Substitutions in a minibinder against an endonuclease domain-containing protein

The target was an endonuclease domain-containing protein from Bacteroidota.

Target sequence: MKTIIYGMKPTRKTMHLGASPAIFKFAQQLRENPTPAEEILWEHLRDRKMEDVKFRFQHPFRKYVGDFYSQELKFVVELDGHHHEEKLQKFSDEDRTEVLKADGIYILRFSNEDVLFRLSETLVKIKDEVQRLKLDKVKNK

Starting minibinder: QSIEQIYEEIREFLYNLYEEMKEKLKEASEKGDEKTKKRLEEFLDDILIAMAFLIKLMLKLEQ

The two are predicted to dock like this:
Amino acid sequence: MKTIIYGMKPTRKTMHLGASPAIFKFAQQLRENPTPAEEILWEHLRDRKMEDVKFRFQHPFRKYVGDFYSQELKFVVELDGHHHEEKLQKFSDEDRTEVLKADGIYILRFSNEDVLFRLSETLVKIKDEVQRLKLDKVKNK
Amino acid sequence: QSIEQIYEEIREFLYNLYEEMKEKLKEASEKGDEKTKKRLEEFLDDILIAMAFLIKLMLKLEQ
């Protein structure tokens, strides 16, 4: 009775944590239509420009798409969009945070304003967090 | 005046304009003025696009 065992893949070790084909399709659409802030931040994160860390743009996992994801660090940077509707946005972000935290994924959030008007400060904050997470990986090995 | 100083001056101008229009958007929302609210939301988006374009120009100069 080996058929059950060899047919199962550990979802906790998959890069996409069981994301459905619909989520992959949605992620593709988001990659094709970046916001101004997403485009600017991606230019600074792509090609291992941030501390030699691989980030993936619009990465599907579970029922969500993460804006900028590092599998190596289990770290996602998210851009939050609607400042004039912060109450609803905050509630949704808290739900997403709890789901991702349960999978051991660390989240850092910025507004579009942070990226577009305070880019240097935003990049320093991301760099600092990446450095901290790299050190945590070494210590916990 | 360096290119970096010119960038900072334009960034500060766009930021101050953006913040001023956000206040006007808040006022329009409180009054229920949906036409003005929609126009201000579009203008705020255009400011963000302009700021992103400024950043792209600076990135080209770094090459």

All structures and binding outcomes here were predicted by a computer model, and none was measured.

Round 1 tried Tyr18→Phe/Glu19→Asn in the binder's first helix. Tyr18 lay against target Glu113 and Phe117, hydrogen-bonding to the glutamate, while Glu19 had no steady contact. The variant scored about level with the start, which remained the working design. Phe18 kept the packing without the bond, and a new hydrogen bond from binder Tyr15 to target Arg118 may have compensated.

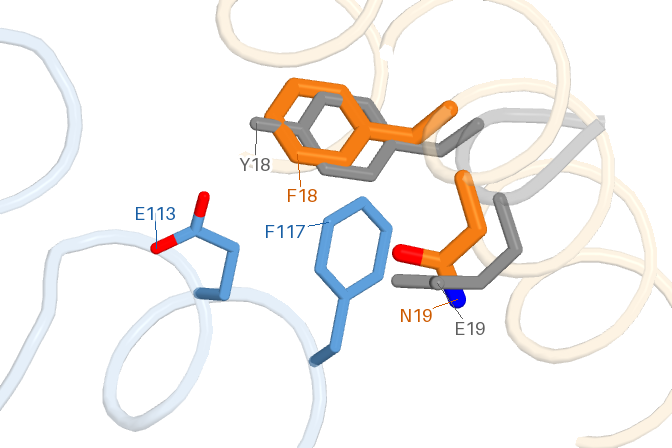
Tyr18→Phe/Glu19→Asn with target Glu113 and Phe117, showing old side chains in gray, new ones in orange and target residues in blue. Throughout, dashed lines are the polar contacts of just the one model drawn; the discussion ignores those that don't recur across predictions.

Round 2 paired Arg11→Thr/Ile49→Val. In the first helix, Arg11 rested on target Phe117 and hydrogen-bonded to its backbone; in the second, Ile49 grazed target Pro36. The pair scored far below the working design. It could not be placed reliably on the target, perhaps because threonine lacks arginine's reach and charge.

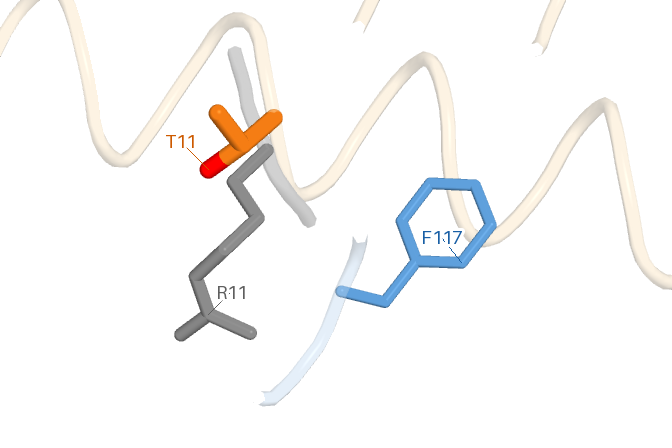
Arg11→Thr with target Phe117.

Round 3 made Leu48→Arg/Ile55→Leu in the second helix. Leu48 touched target Leu116 and Phe117, and Ile55 touched target Ile40, Leu116 and Leu119. This scored far below the working design. Arg48 kept its partners, but Leu55 missed target Leu119, binder Ala52 and Lys56 left target Ile40, and binder Arg11 lost its hydrogen bond. The altered branching or added charge may have unseated the helix.

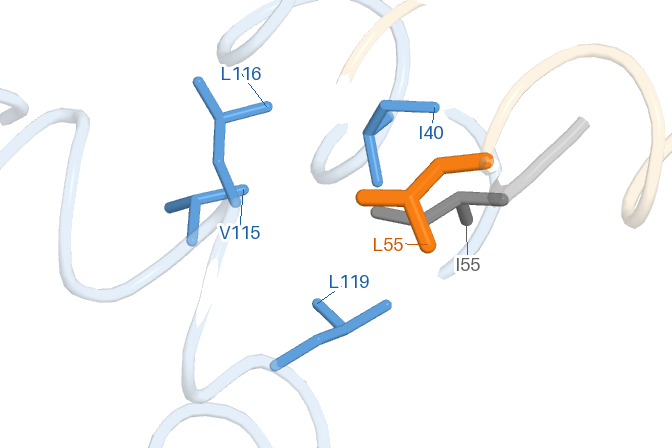
Ile55→Leu with target Ile40, Val115, Leu116 and Leu119.

Round 4 introduced Tyr15→His/Leu48→Glu. Both old residues leaned on target Phe117, and Leu48 also on Leu116. Scoring above the start, this became the working design. His15 stayed on Phe117, Glu48 met target Pro36 and Leu116, and binder Glu48 and Tyr18 both hydrogen-bonded to target His82. Glutamate may have suited the site by packing with its stem while offering a polar tip, though its effect was not isolated.

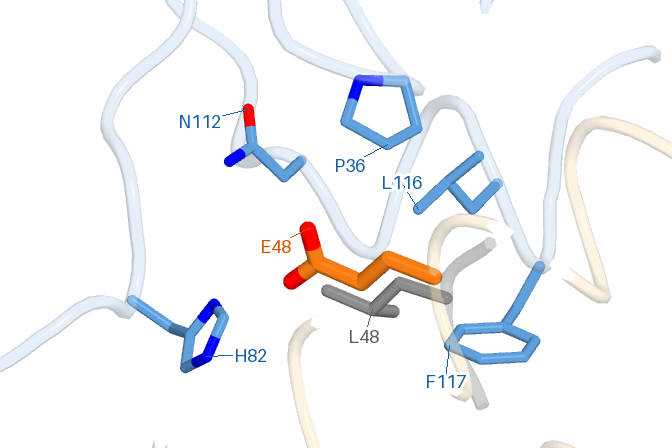
Leu48→Glu with target Pro36, His82, Asn112, Leu116 and Phe117.

Round 5 tested Arg11→Gln/Leu14→Arg. Arg11 held the backbone of target Phe117, a residue that Leu14, a helical turn along, only brushed. The result scored far below the working design and gave no dependable complex. Losing Arg11 was a plausible cause, as was putting a charge in place of leucine.

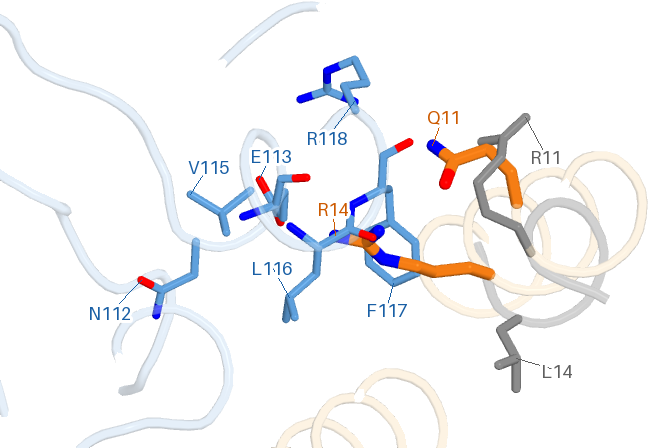
Arg11→Gln/Leu14→Arg laid onto the earlier design's pose, with target Asn112, Glu113 and Val115 through Arg118.

Round 6 changed the same neighbours of target Phe117 with Arg11→Tyr/Leu14→Lys. It too scored far below the working design, and its placement was uncertain. A positive charge at binder position 14 apparently could not replace Arg11.

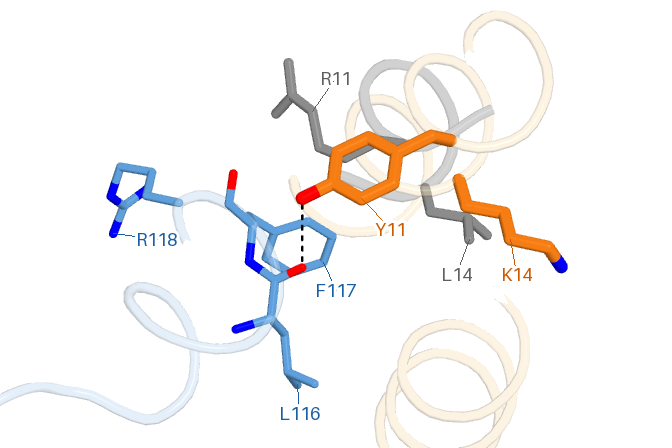
Arg11→Tyr/Leu14→Lys with target Leu116, Phe117 and Arg118.

Round 7 combined His15→Ile/Lys56→Val. His15 touched target Phe117, while Lys56, late in the second helix, formed a salt bridge with target Glu39 and lay against Ile40. The variant scored far below the working design. No trustworthy arrangement emerged, but valine cannot form a salt bridge, which may have contributed.

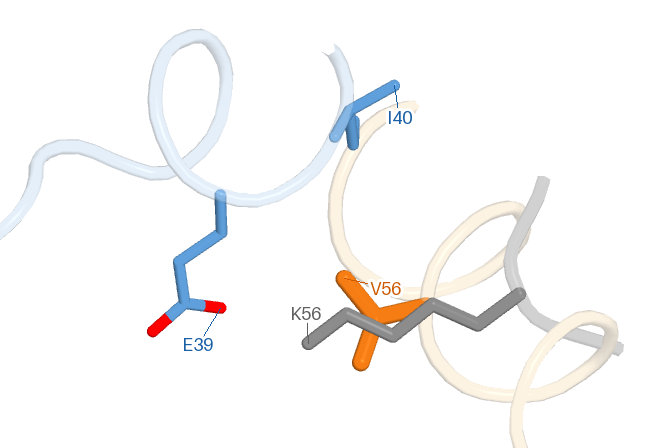
Lys56→Val with target Glu39 and Ile40.

Round 8 brought Leu14→Phe/Lys56→Gly, replacing a faint contact with target Phe117 and the partner of target Glu39. The score fell far below the working design's. Phe14 remained peripheral, Gly56 only skimmed target Ile40, and binder Tyr18 lost its bond to target His82. Binder Arg11 and Leu44 gained packing against target Phe117 and His83, respectively, probably too little to offset the missing bridge and glycine's tendency to loosen helices.

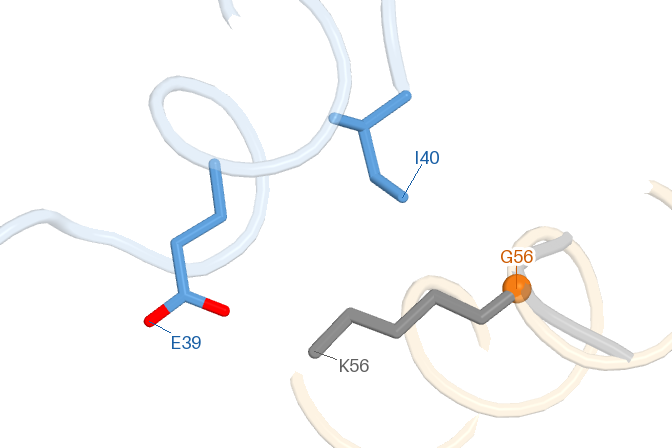
Lys56→Gly with target Glu39 and Ile40.

Round 9 tried Tyr18→Lys/Lys56→Glu. Tyr18 bonded to target His82 and covered Glu113 and Phe117, while Lys56 paired with target Glu39. The combination scored far below the working design, with no reliable placement. Removing the ring and reversing the charge could each have hurt.

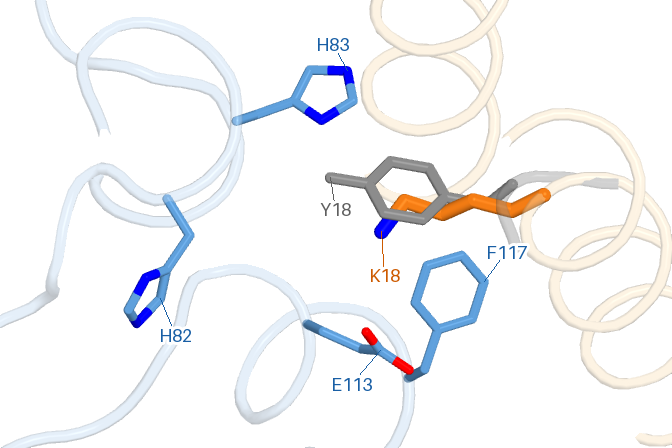
Tyr18→Lys with target His82, His83, Glu113 and Phe117.

Round 10 made Leu44→Phe/Lys56→Leu in the second helix. Leu44 hardly reached target His82, whereas Lys56 engaged target Glu39 and Ile40. This scored far below the working design. Phe44 settled against target His83 and Leu56 retained Ile40, suggesting that hydrophobic contact could not stand in for the salt bridge.

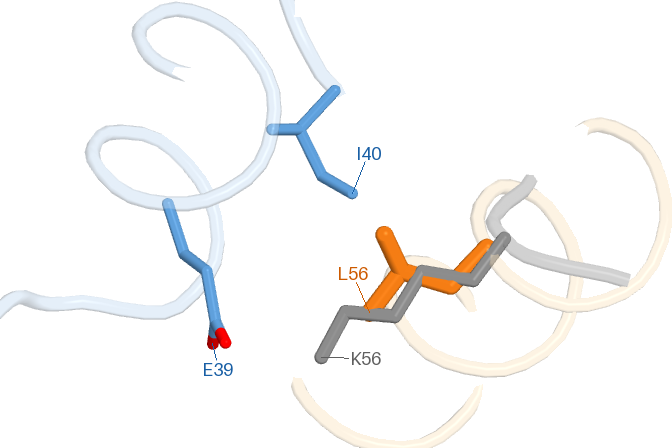
Lys56→Leu with target Glu39 and Ile40.

Round 11 tested Glu41→Leu/Leu59→Phe, far apart along the second helix. Glu41 touched target His83, and Leu59 target His44. The variant scored below the working design. Leu41 shifted to target His84 and binder Arg11 gained packing on target Phe117, but Phe59 found no lasting partner, possibly because its ring fitted poorly.

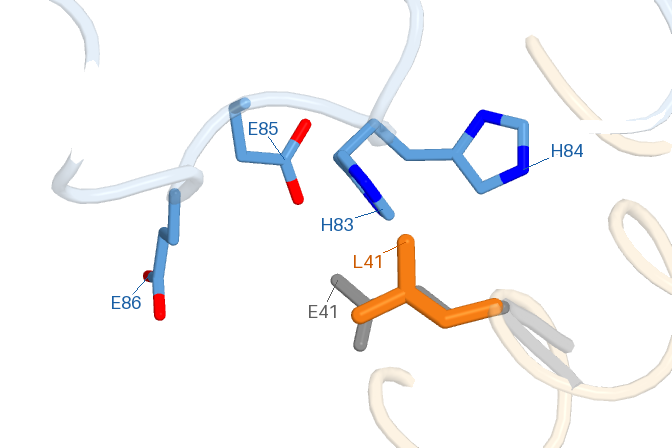
Glu41→Leu with target His83, His84, Glu85 and Glu86.

Round 12 paired Ile47→Leu/Lys56→Glu. Ile47 lightly touched target Phe117, and Lys56 bridged to target Glu39. Together the substitutions scored far below the working design. Leu47 had no steady contact, and binder Tyr18 lost its bond to target His82. Glu56 still met target Ile40 but put a negative charge beside Glu39, making repulsion a likely factor.

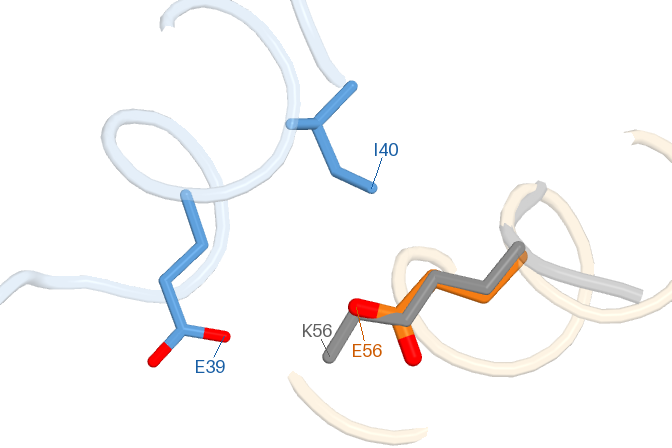
Lys56→Glu with target Glu39 and Ile40.

Round 13 introduced Glu19→Arg/Ile49→Arg. Glu19 had no regular partner, and Ile49 grazed target Pro36. The variant scored above the working design and replaced it. Arg19 only brushed target Glu113, as Arg49 did Pro36. Binder His15 gained packing and a hydrogen bond with Glu113, while binder Tyr18 lost its bond to target His82. The arginines' own contacts explained little, though added positive charge may have complemented the target's glutamates.

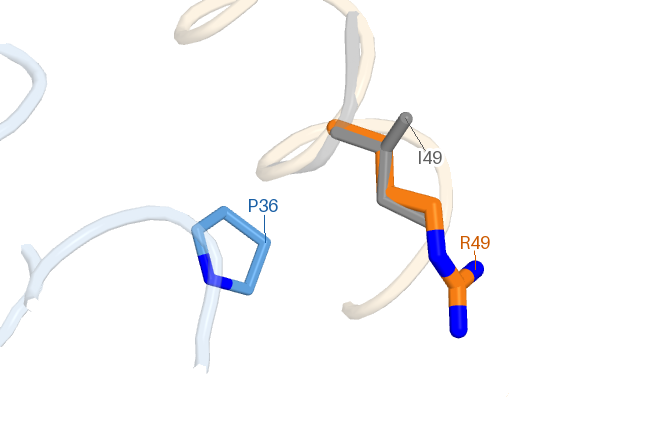
Ile49→Arg with target Pro36.

Round 14 tried Phe13→Lys/Lys56→Arg. Phe13, in the first helix, made no steady contact, while Lys56 met target Glu39 and Ile40. The score was about even with that of the working design, which was kept. Lys13 stayed off the target, and binder Leu44 and Glu48 picked up contacts with target His82. Arg56 preserved the bridge and the Ile40 contact, suggesting that either long, positive side chain could serve.

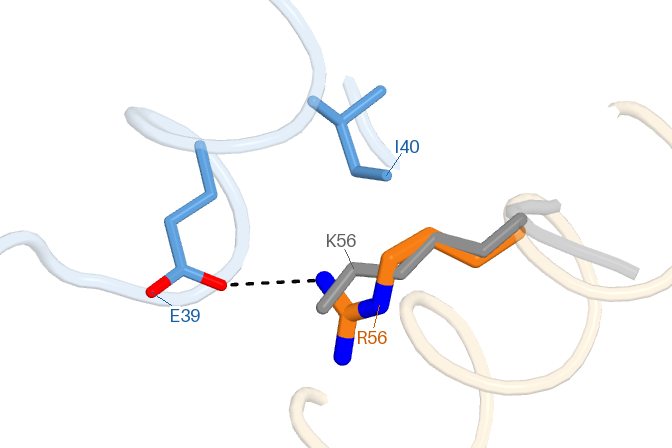
Lys56→Arg with target Glu39 and Ile40.

Round 15 combined Arg11→Tyr/Glu41→Asp. Arg11 lay on target Phe117 and bonded to its backbone, and Glu41 touched target His83. This scored far below the working design. Yet Tyr11 bonded to the backbone of target Leu116 and Phe117, and Asp41 kept His83 while bonding to target His82. Elsewhere, binder His15 and Ile55 lost packing with target Glu113 and Leu119, respectively. Those losses, or arginine's missing charge, may have outweighed the new bonds.

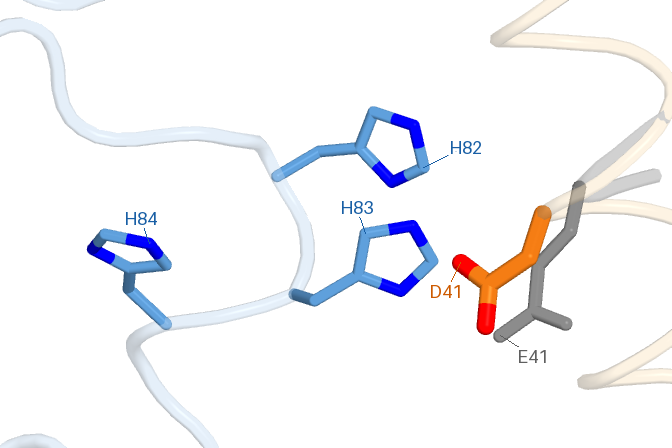
Glu41→Asp with target His82, His83 and His84.

Round 16 made Tyr18→His/Glu48→Gln. Tyr18 rested on target Glu113 and Phe117, and Glu48 by then on target Asn112 and Leu116. The pair scored below the working design. His18 kept both partners, but Gln48 lost Asn112 and binder His15 let go of Glu113. Either substitution might have disturbed these polar contacts.

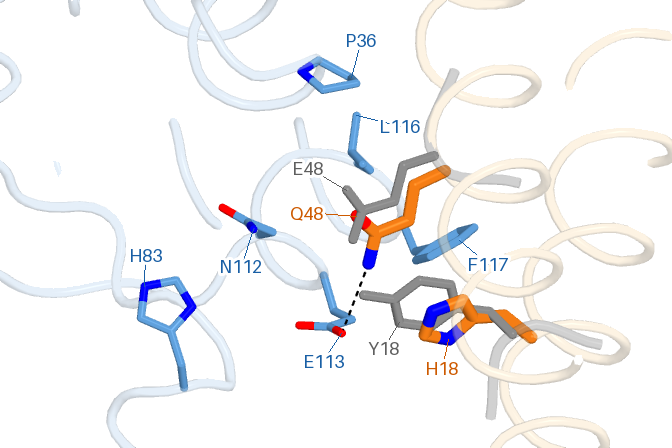
Tyr18→His/Glu48→Gln with target Pro36, His83, Asn112, Glu113, Leu116 and Phe117.

The best design came from round 13 and carried Tyr15→His/Glu19→Arg/Leu48→Glu/Ile49→Arg. It scored far above the start, with a confidently predicted interface.

Final sequence: QSIEQIYEEIREFLHNLYREMKEKLKEASEKGDEKTKKRLEEFLDDIERAMAFLIKLMLKLEQ

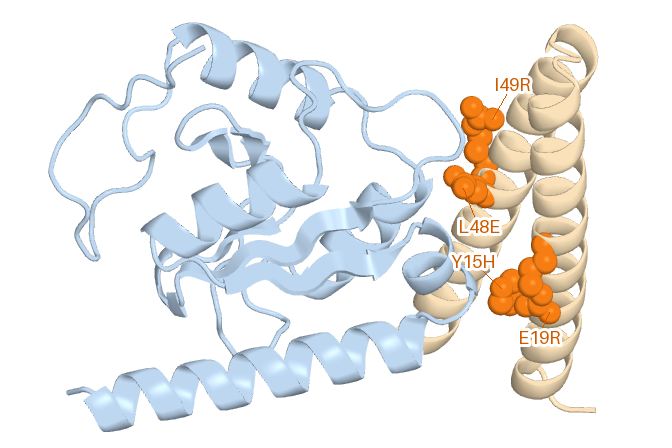
The final complex, with the target pale blue, the binder pale orange and the substituted side chains as orange spheres.

The predictions favored a binder that covered the target's hydrophobic patch and met the charges around it. On the first helix, that meant Arg11 at the backbone of target Phe117, the rings of His15 and Tyr18 against target Phe117 and Glu113, and Lys22 salt-bridged to Glu113. On the second, nonpolar Met51, Ala52 and Ile55 covered target Pro36, Ile40, Leu116, Phe117 and Leu119. Binder Leu59 met target His44, binder Glu41 and Asp45 met target His83, and position 56 called for lysine or arginine opposite target Glu39.

The predicted gains came in pairs, binder His15 with Glu48 and Arg19 with Arg49, so no single substitution earned the credit. With the same caution, the predictions argued against replacing binder Arg11, removing or reversing the charge at position 56, or disturbing the fit of Ile55 and Leu59.